# Editing a minibinder against Required for excision 1-B domain-containing protein

The target, a vertebrate protein or one domain of it: MAEDDVASLVHRFYTLQTERVEAYHLFEEGHRAYLRSAPNYDFPRYRQLVHEITVAFSGISRDILQIKEKLGGPSGRADLAQHLARLQEKEKEKLELTAQLQLAKQNVQDQPGEEAHVEEVRQLKHRLIQTIETISEILQDFKYDSEEIG

The starting binder, 94 residues long: SQIEELKEDFEKLEKLLKKAIDDDDIDDDTKERFRKLLKFVKKGEKKLDKFDDEDEDELSKGKRIGYFVSIVTYLTIVFALYFDKFEDVFEKIQ

A model of the two together, with the target as the first chain:
Amino acid sequence: MAEDDVASLVHRFYTLQTERVEAYHLFEEGHRAYLRSAPNYDFPRYRQLVHEITVAFSGISRDILQIKEKLGGPSGRADLAQHLARLQEKEKEKLELTAQLQLAKQNVQDQPGEEAHVEEVRQLKHRLIQTIETISEILQDFKYDSEEIG
Amino acid sequence: SQIEELKEDFEKLEKLLKKAIDDDDIDDDTKERFRKLLKFVKKGEKKLDKFDDEDEDELSKGKRIGYFVSIVTYLTIVFALYFDKFEDVFEKIQ
């Protein structure tokens, strides 16, 4: 019974993580379209996309935190709950870096001769890759622990 | 206008950040992040107040508007990550 509850929580988590990946794709595509609308930037369309993405990310984060609480409490799986806590901290960092990278890319487009903006993009991409690699490691740890007997 | 909408967005974000900083349910590390964001919002408000006073062409103004929209985007996302009431926040920014 507790293992069946854990299996359902783990399945729900992976569904939510897939939705988060899809939201990132939409966010990136929308920002690219926004930058292509220069010099008459399509602000209303982009603001609507940001609203929809914010709703999605917030809802996903809330639902994963609920899964974390259930895993650490009633299910007695503090090991899995700790992986989700680490994940949520890194996913916050990833989303913040993604938005910062969008700002930096706009600066490069607007001031292409300014090397400081290009360097900022490079540094943000590097940090983002490191964050993504850490997320991948956390997801692997979660998978191994969720599939092992102990 | 877009500038007036952005000013309203920044004012709403400032109010929500101040409220969050005073919320006892928010941990100290998150409050400190919000204090840094509040400083960033206030700098943006000052830049927006000066926007119409600058002698710039339409392309340069468009780029500045786009930059402020990206700042609002960043702040909205960060704020939503830490609050259940993301729709209320976004509606107030509208």

The site is largely helical. Target F43, Y46, V50, F27, L95 and L103 offer hydrophobic surface, mainly to the binder's third helix, while target R47 and E96 form salt bridges with its first and second helices.

Every structure and binding outcome here comes from computation rather than experiment. Each mutant is compared with the baseline, the best design so far, and all edits are to the binder.

## D to E at position 9, L to Y at 59, I to S at 77

Good or bad for binding: these three edits?

Prediction: Bad. The mutant has no reliable pose. In the baseline, D9 pairs with target R47, L59 rests on target P39, and I77 covers target F27 and L95. Small, polar serine plausibly leaves that last patch uncovered.

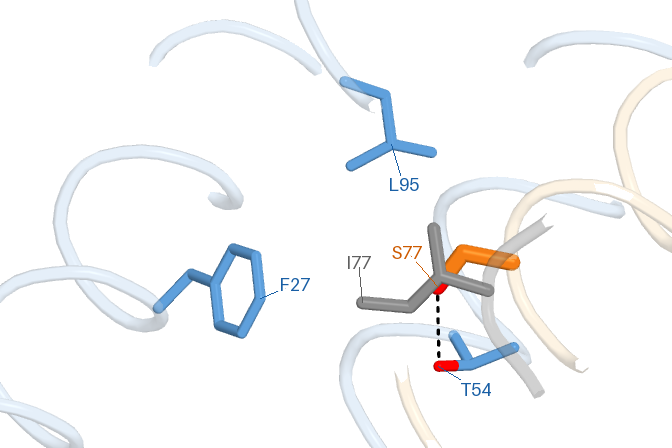
I to S at position 77 near target F27, T54 and L95, with the old side chain gray, the new one orange and target residues blue. These views use one predicted model apiece and draw its polar contacts as dashes; the description keeps to bonds found in a majority of the models.

## E to D at position 5, R to Q at 33, I to V at 65

Do these edits weaken the interaction between binder and target?

Prediction: Yes, it weakens, and the pose becomes uncertain. Shortening E5 and neutralizing R33 endanger salt bridges to target R47 and E96, while valine offers target F43 less surface. Any of these could contribute.

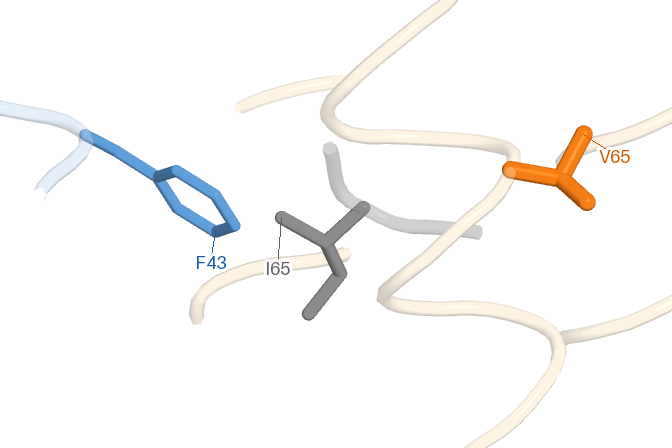
I to V at position 65 near target F43, overlaid on the baseline pose.

## S to L at position 70, Y to L at 74, I to Y at 77

Is binding worse or better with this combination?

Prediction: Worse, with no dependable placement. Leucine cannot reproduce Y74's hydrogen bond to target Q100. The larger residues at 70 and 77 may also crowd target L103 and the F27/L95 patch.

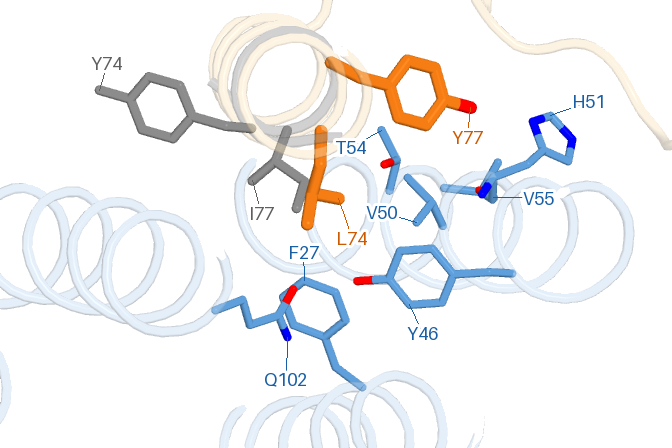
I to Y at position 77 and Y to L at 74, overlaid on the baseline pose, with target residues including F27, V50 and Q102.

## I to L at position 71, T to R at 73, E to Y at 87

Do these edits do anything to binding at all?

Prediction: Yes, they weaken it, leaving the pose unresolved. Binder I71 and E87 only graze the target, but T73 nestles against target F27, Y46 and V50. A long, charged arginine in that hydrophobic spot is the likeliest problem.

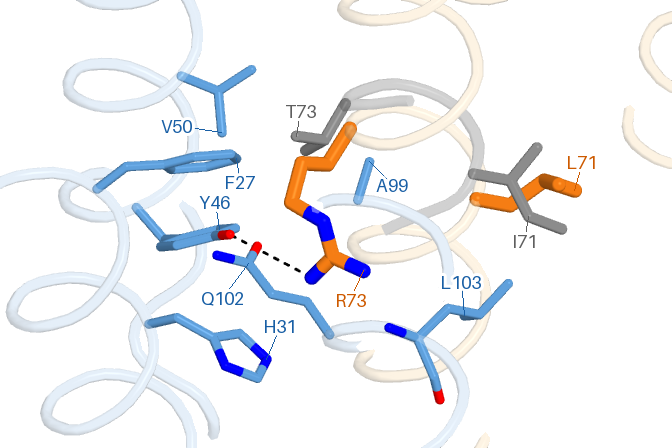
T to R at position 73 and I to L at 71, with target residues including F27, Y46, V50 and L103.

## I to Y at position 77, L to D at 81, F to Q at 86

Is this mutant predicted to bind more strongly?

Prediction: No, it appears to bind more weakly, with no trustworthy pose. Three hydrophobic contacts become more polar: those of I77 with target F27 and L95, L81 with target K92 and L95, and F86 with target S58. Burying aspartate would be especially costly.

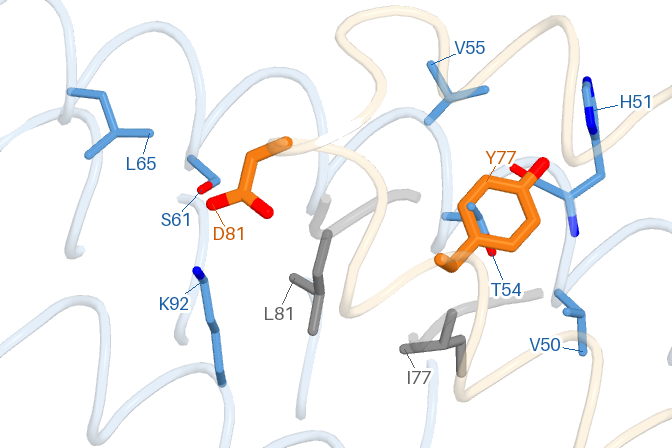
L to D at position 81 and I to Y at 77, overlaid on the baseline pose, with target residues including V50, T54 and K92.

## I to A at position 65, V to E at 78

Good or bad for binding: this pair?

Prediction: Bad, and the binder's placement is unclear. Alanine removes most of the side chain that meets target F43. Binder V78 lies against target E96, so a glutamate there may be repelled.

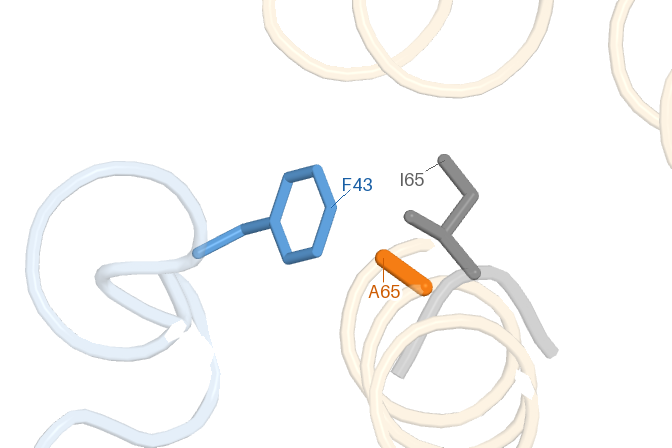
I to A at position 65 near target F43.

## R to K at position 33, L to D at 59

Does this pair weaken the interaction?

Prediction: No, it is essentially unaffected. The salt bridge to target E96 and the packing on target P39 both disappear, and neither new residue keeps a lasting contact. Both interactions therefore seem dispensable.

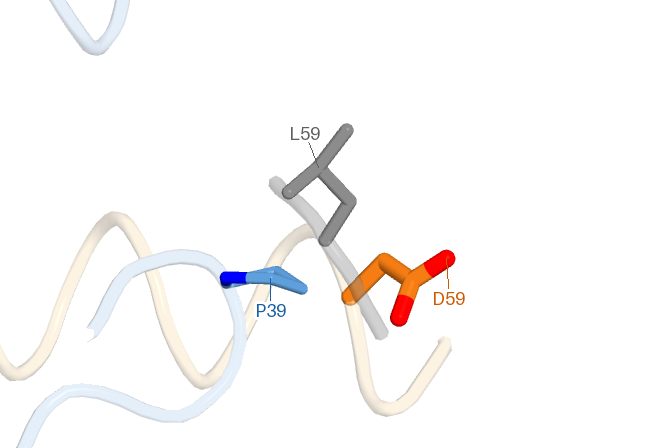
L to D at position 59 near target P39.

## K to R at position 63, D to G at 84, F to P at 86

Is binding worse or better with these edits?

Prediction: Neither, although an unreliable pose leaves this in doubt. In the baseline, K63 hydrogen-bonds to target D110's backbone, F86 meets target S58, and loop residue D84 has no lasting contact. Arginine preserves the charge, but the contacts cannot explain the tie.

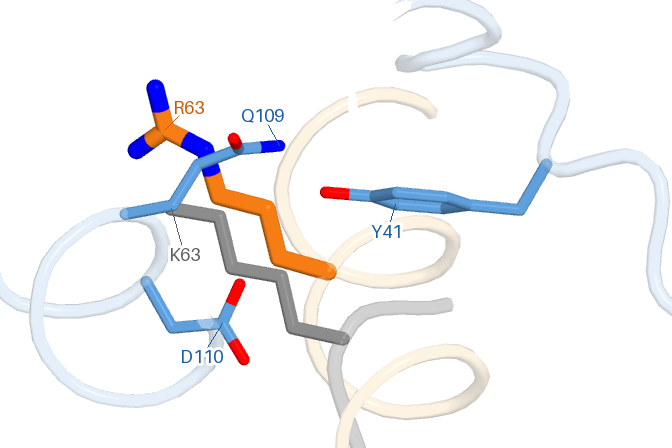
K to R at position 63 near target Y41, Q109 and D110.

## K to R at position 63, G to A at 66, Y to K at 67

Does this combination do anything to binding?

Prediction: Yes, it strengthens it greatly, and the mutant becomes the baseline. Where glycine only skimmed the target, A66 packs against target Y41, and alanine also favors a helix. K67 hydrogen-bonds to target N107, while binder Y74 takes over Y67's contact with target L103. R63 loses the D110 bond and makes only glancing contacts. Positions 66 and 67 look the likelier contributors, though neither is tested alone.

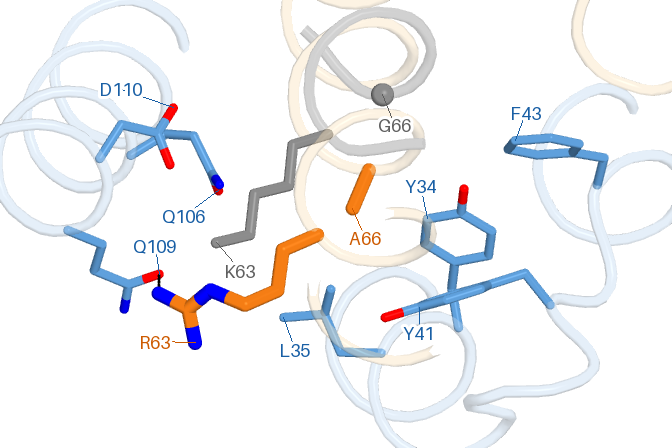
K to R at position 63 and G to A at 66, with target residues including Y41, F43, Q106 and D110.

## Q to M at position 2, V to Y at 69

Is this mutant predicted to bind more strongly?

Prediction: No, it appears to bind more weakly. M2 loses glutamine's contact with target F43. Valine at 69 fits against target Y34, F43 and Y46, but tyrosine keeps only F43, and binder T73 shifts from target F27 to Y46. The ring may be too bulky for this aromatic cluster.

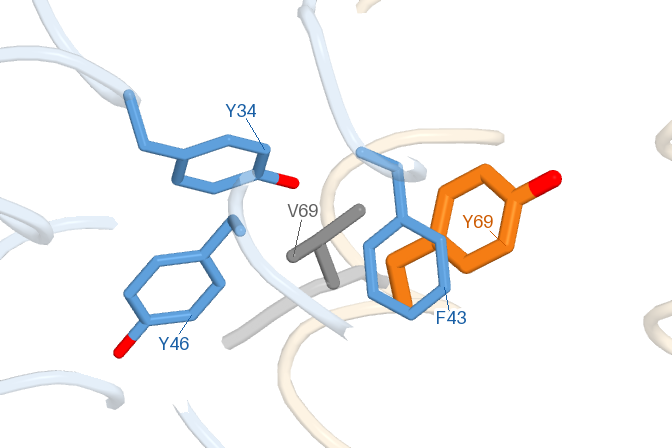
V to Y at position 69 near target Y34, F43 and Y46.

## V to I at position 78, E to A at 87

Good or bad for binding: these two edits?

Prediction: Bad. I78 meets target E96 just as valine does, A87 gives up a faint contact with target R62, and binder E5 and L6 gain contact with target F43. Losing an acid near R62 may matter, but the contacts offer no clear explanation.

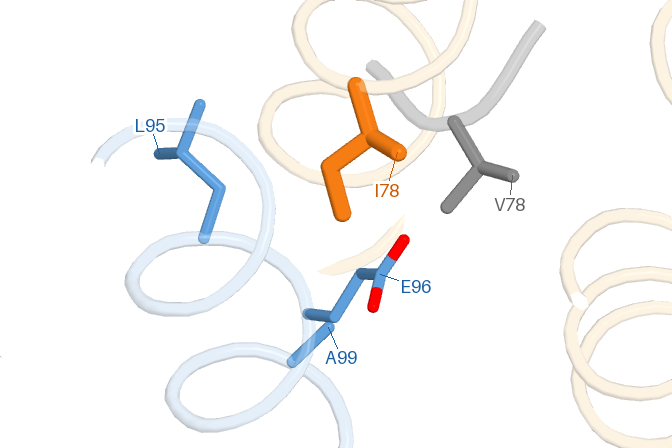
V to I at position 78 near target L95, E96 and A99.

## Q to E at position 2, T to A at 73

Do these edits weaken the interaction?

Prediction: No, it tightens considerably, and both edits are carried forward. E2 stays against target F43 and adds negative charge near target R47. Position 73 exchanges target F27 for Y46 while keeping V50, and binder Y82 gains packing on target E96. Dropping threonine's hydroxyl and bulk may let the helix seat better, though the credit cannot be divided.

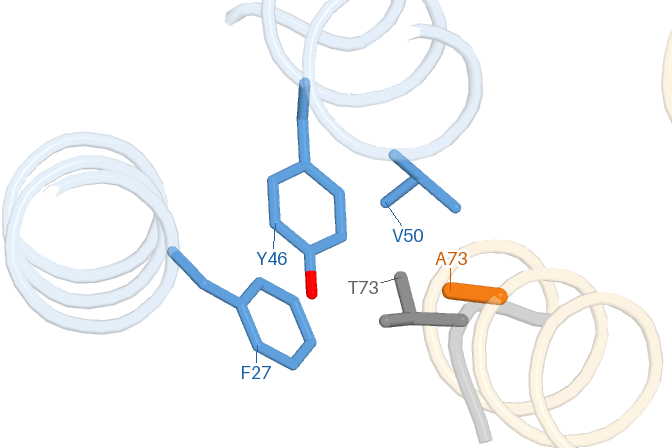
T to A at position 73 near target F27, Y46 and V50.

## I to V at position 77, F to Y at 90

Is binding worse or better with this pair?

Prediction: Much worse. V77 keeps target F27 and L95 but no longer reaches V50. Y90 leaves target H51 and only brushes T54. Binder T76 and A80 gain contacts, yet Y82 loses its hydrogen bond to target E96 and E87 its salt bridge to target R62, suggesting a wider shift.

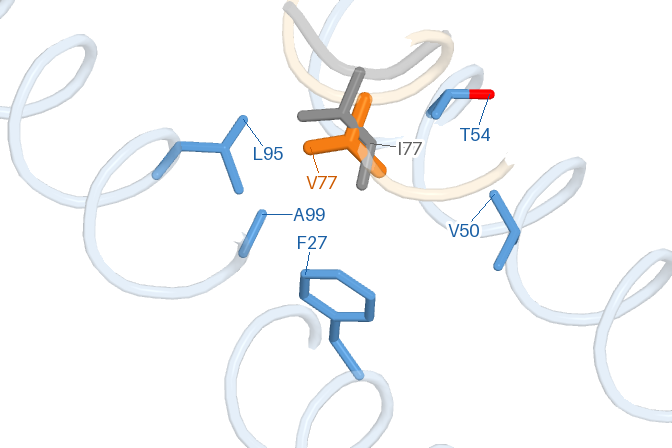
I to V at position 77, with target residues including F27, V50 and L95.

## E to L at position 2, K to Q at 67, F to Q at 90

Do these edits do anything to binding at all?

Prediction: Yes, they weaken it. L2 packs against target F43 and R47 but offers no complementary charge. Q67 loses the hydrogen bond to target N107, and Q90 loses the packing on target H51. The salt bridge from binder E87 to target R62 also breaks.

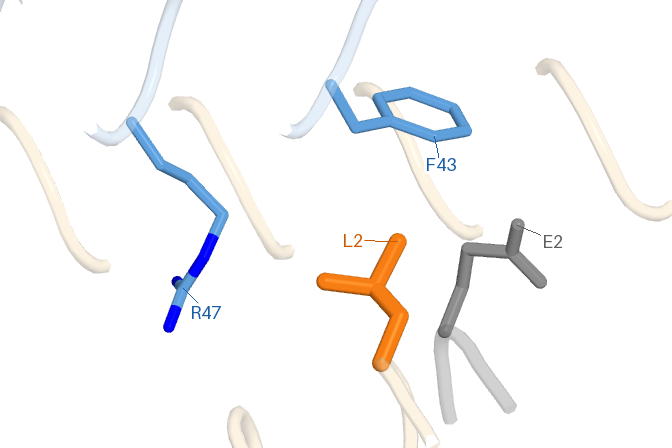
E to L at position 2 near target F43 and R47.

## T to I at position 76, F to Y at 90

Is this mutant predicted to bind more strongly?

Prediction: No, it appears to bind far more weakly. I76 turns a light touch on target T54 into packing, but Y90 makes no lasting contact. Binder Y82, F86 and E87 lose contacts with target E96, T54 and R62, respectively. Every mutant replacing F90 loses both H51 and the R62 bridge, suggesting that phenylalanine helps seat the fourth helix.

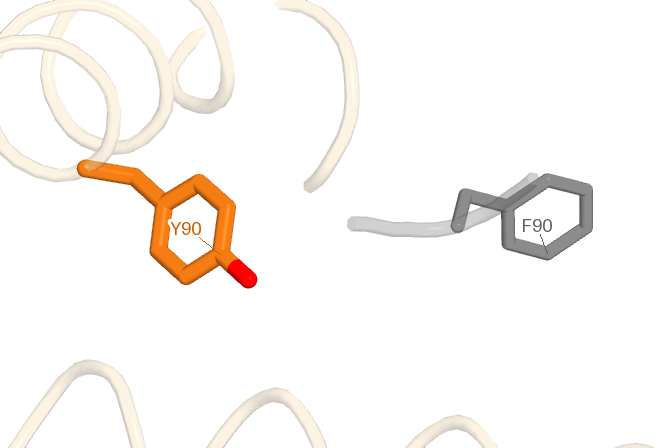
F to Y at position 90, with the baseline binder overlaid on the new pose and no target residue close enough to draw.

## L to E at position 6, D to P at 84, E to D at 91

Good or bad for binding: this combination?

Prediction: Very bad, with no credible pose. Binder L6 and E91 only graze target R47 and H51, and D84 makes no lasting contact, so direct contacts explain little. A charge at 6 or a rigid proline in the loop might disturb the binder's own fold.

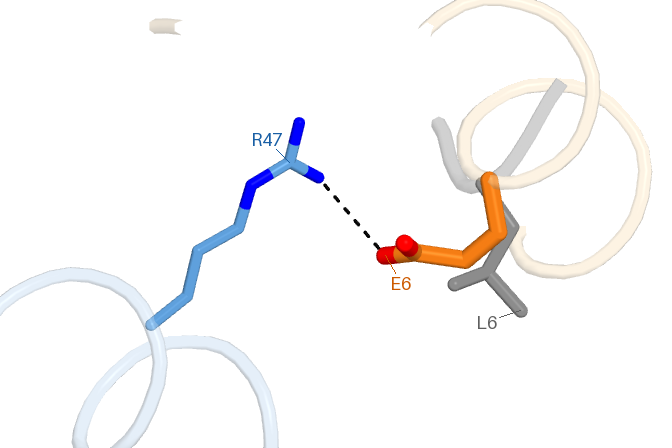
L to E at position 6 near target R47.

## T to I at position 76, A to V at 80, L to A at 81

Do these edits weaken the interaction?

Prediction: No, it tightens, and the mutant becomes the baseline. I76 and V80 both pack against target T54, which their predecessors hardly reach. A81 releases target K92 but keeps L95. More bulk toward T54 and less toward K92 may improve the fit. The success of I76 here also casts further suspicion on Y90 in their earlier pairing.

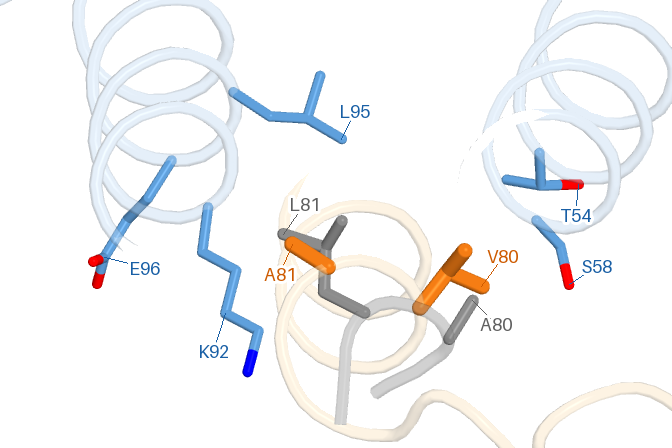
L to A at position 81 and A to V at 80, with target residues including T54, K92 and L95.

## What the target wants from a binder

That last mutant is the best overall, with a confidently modelled interface and far stronger predicted binding than the start: SEIEELKEDFEKLEKLLKKAIDDDDIDDDTKERFRKLLKFVKKGEKKLDKFDDEDEDELSKGRRIAKFVSIVAYLIIVFVAYFDKFEDVFEKIQ

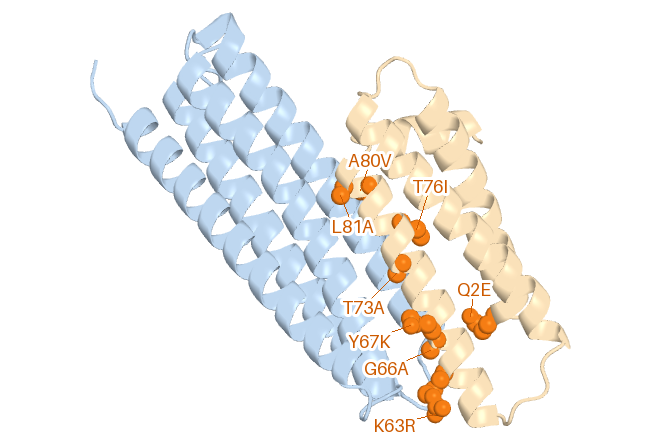
The final complex, with the target pale blue, the binder pale orange and side chains that differ from the start as orange spheres.

The predictions favor a closely fitted third helix, though grouped edits leave individual contributions uncertain. They favor alanine at binder positions 66, 73 and 81, facing target Y41/F43, Y46/V50 and L95, respectively. Branched hydrophobic side chains suit the surfaces between: I65 and V69 on target F43, I77 on target F27 and L95, and I76 and V80 on target T54.

Around this core, they favor acids at binder positions 2, 5 and 9 for target R47, and at 87 for target R62. Binder K67 and Y82 supply hydrogen bonds to target N107 and E96, while Y74 covers target A99, Q100 and L103. F90 is worth keeping, although it makes no firm contact in the final model.

The predictions argue against bulky residues at binder positions 69 and 73, smaller ones at 65, acids at 78 or 81, and the tested replacements for I77 and F90.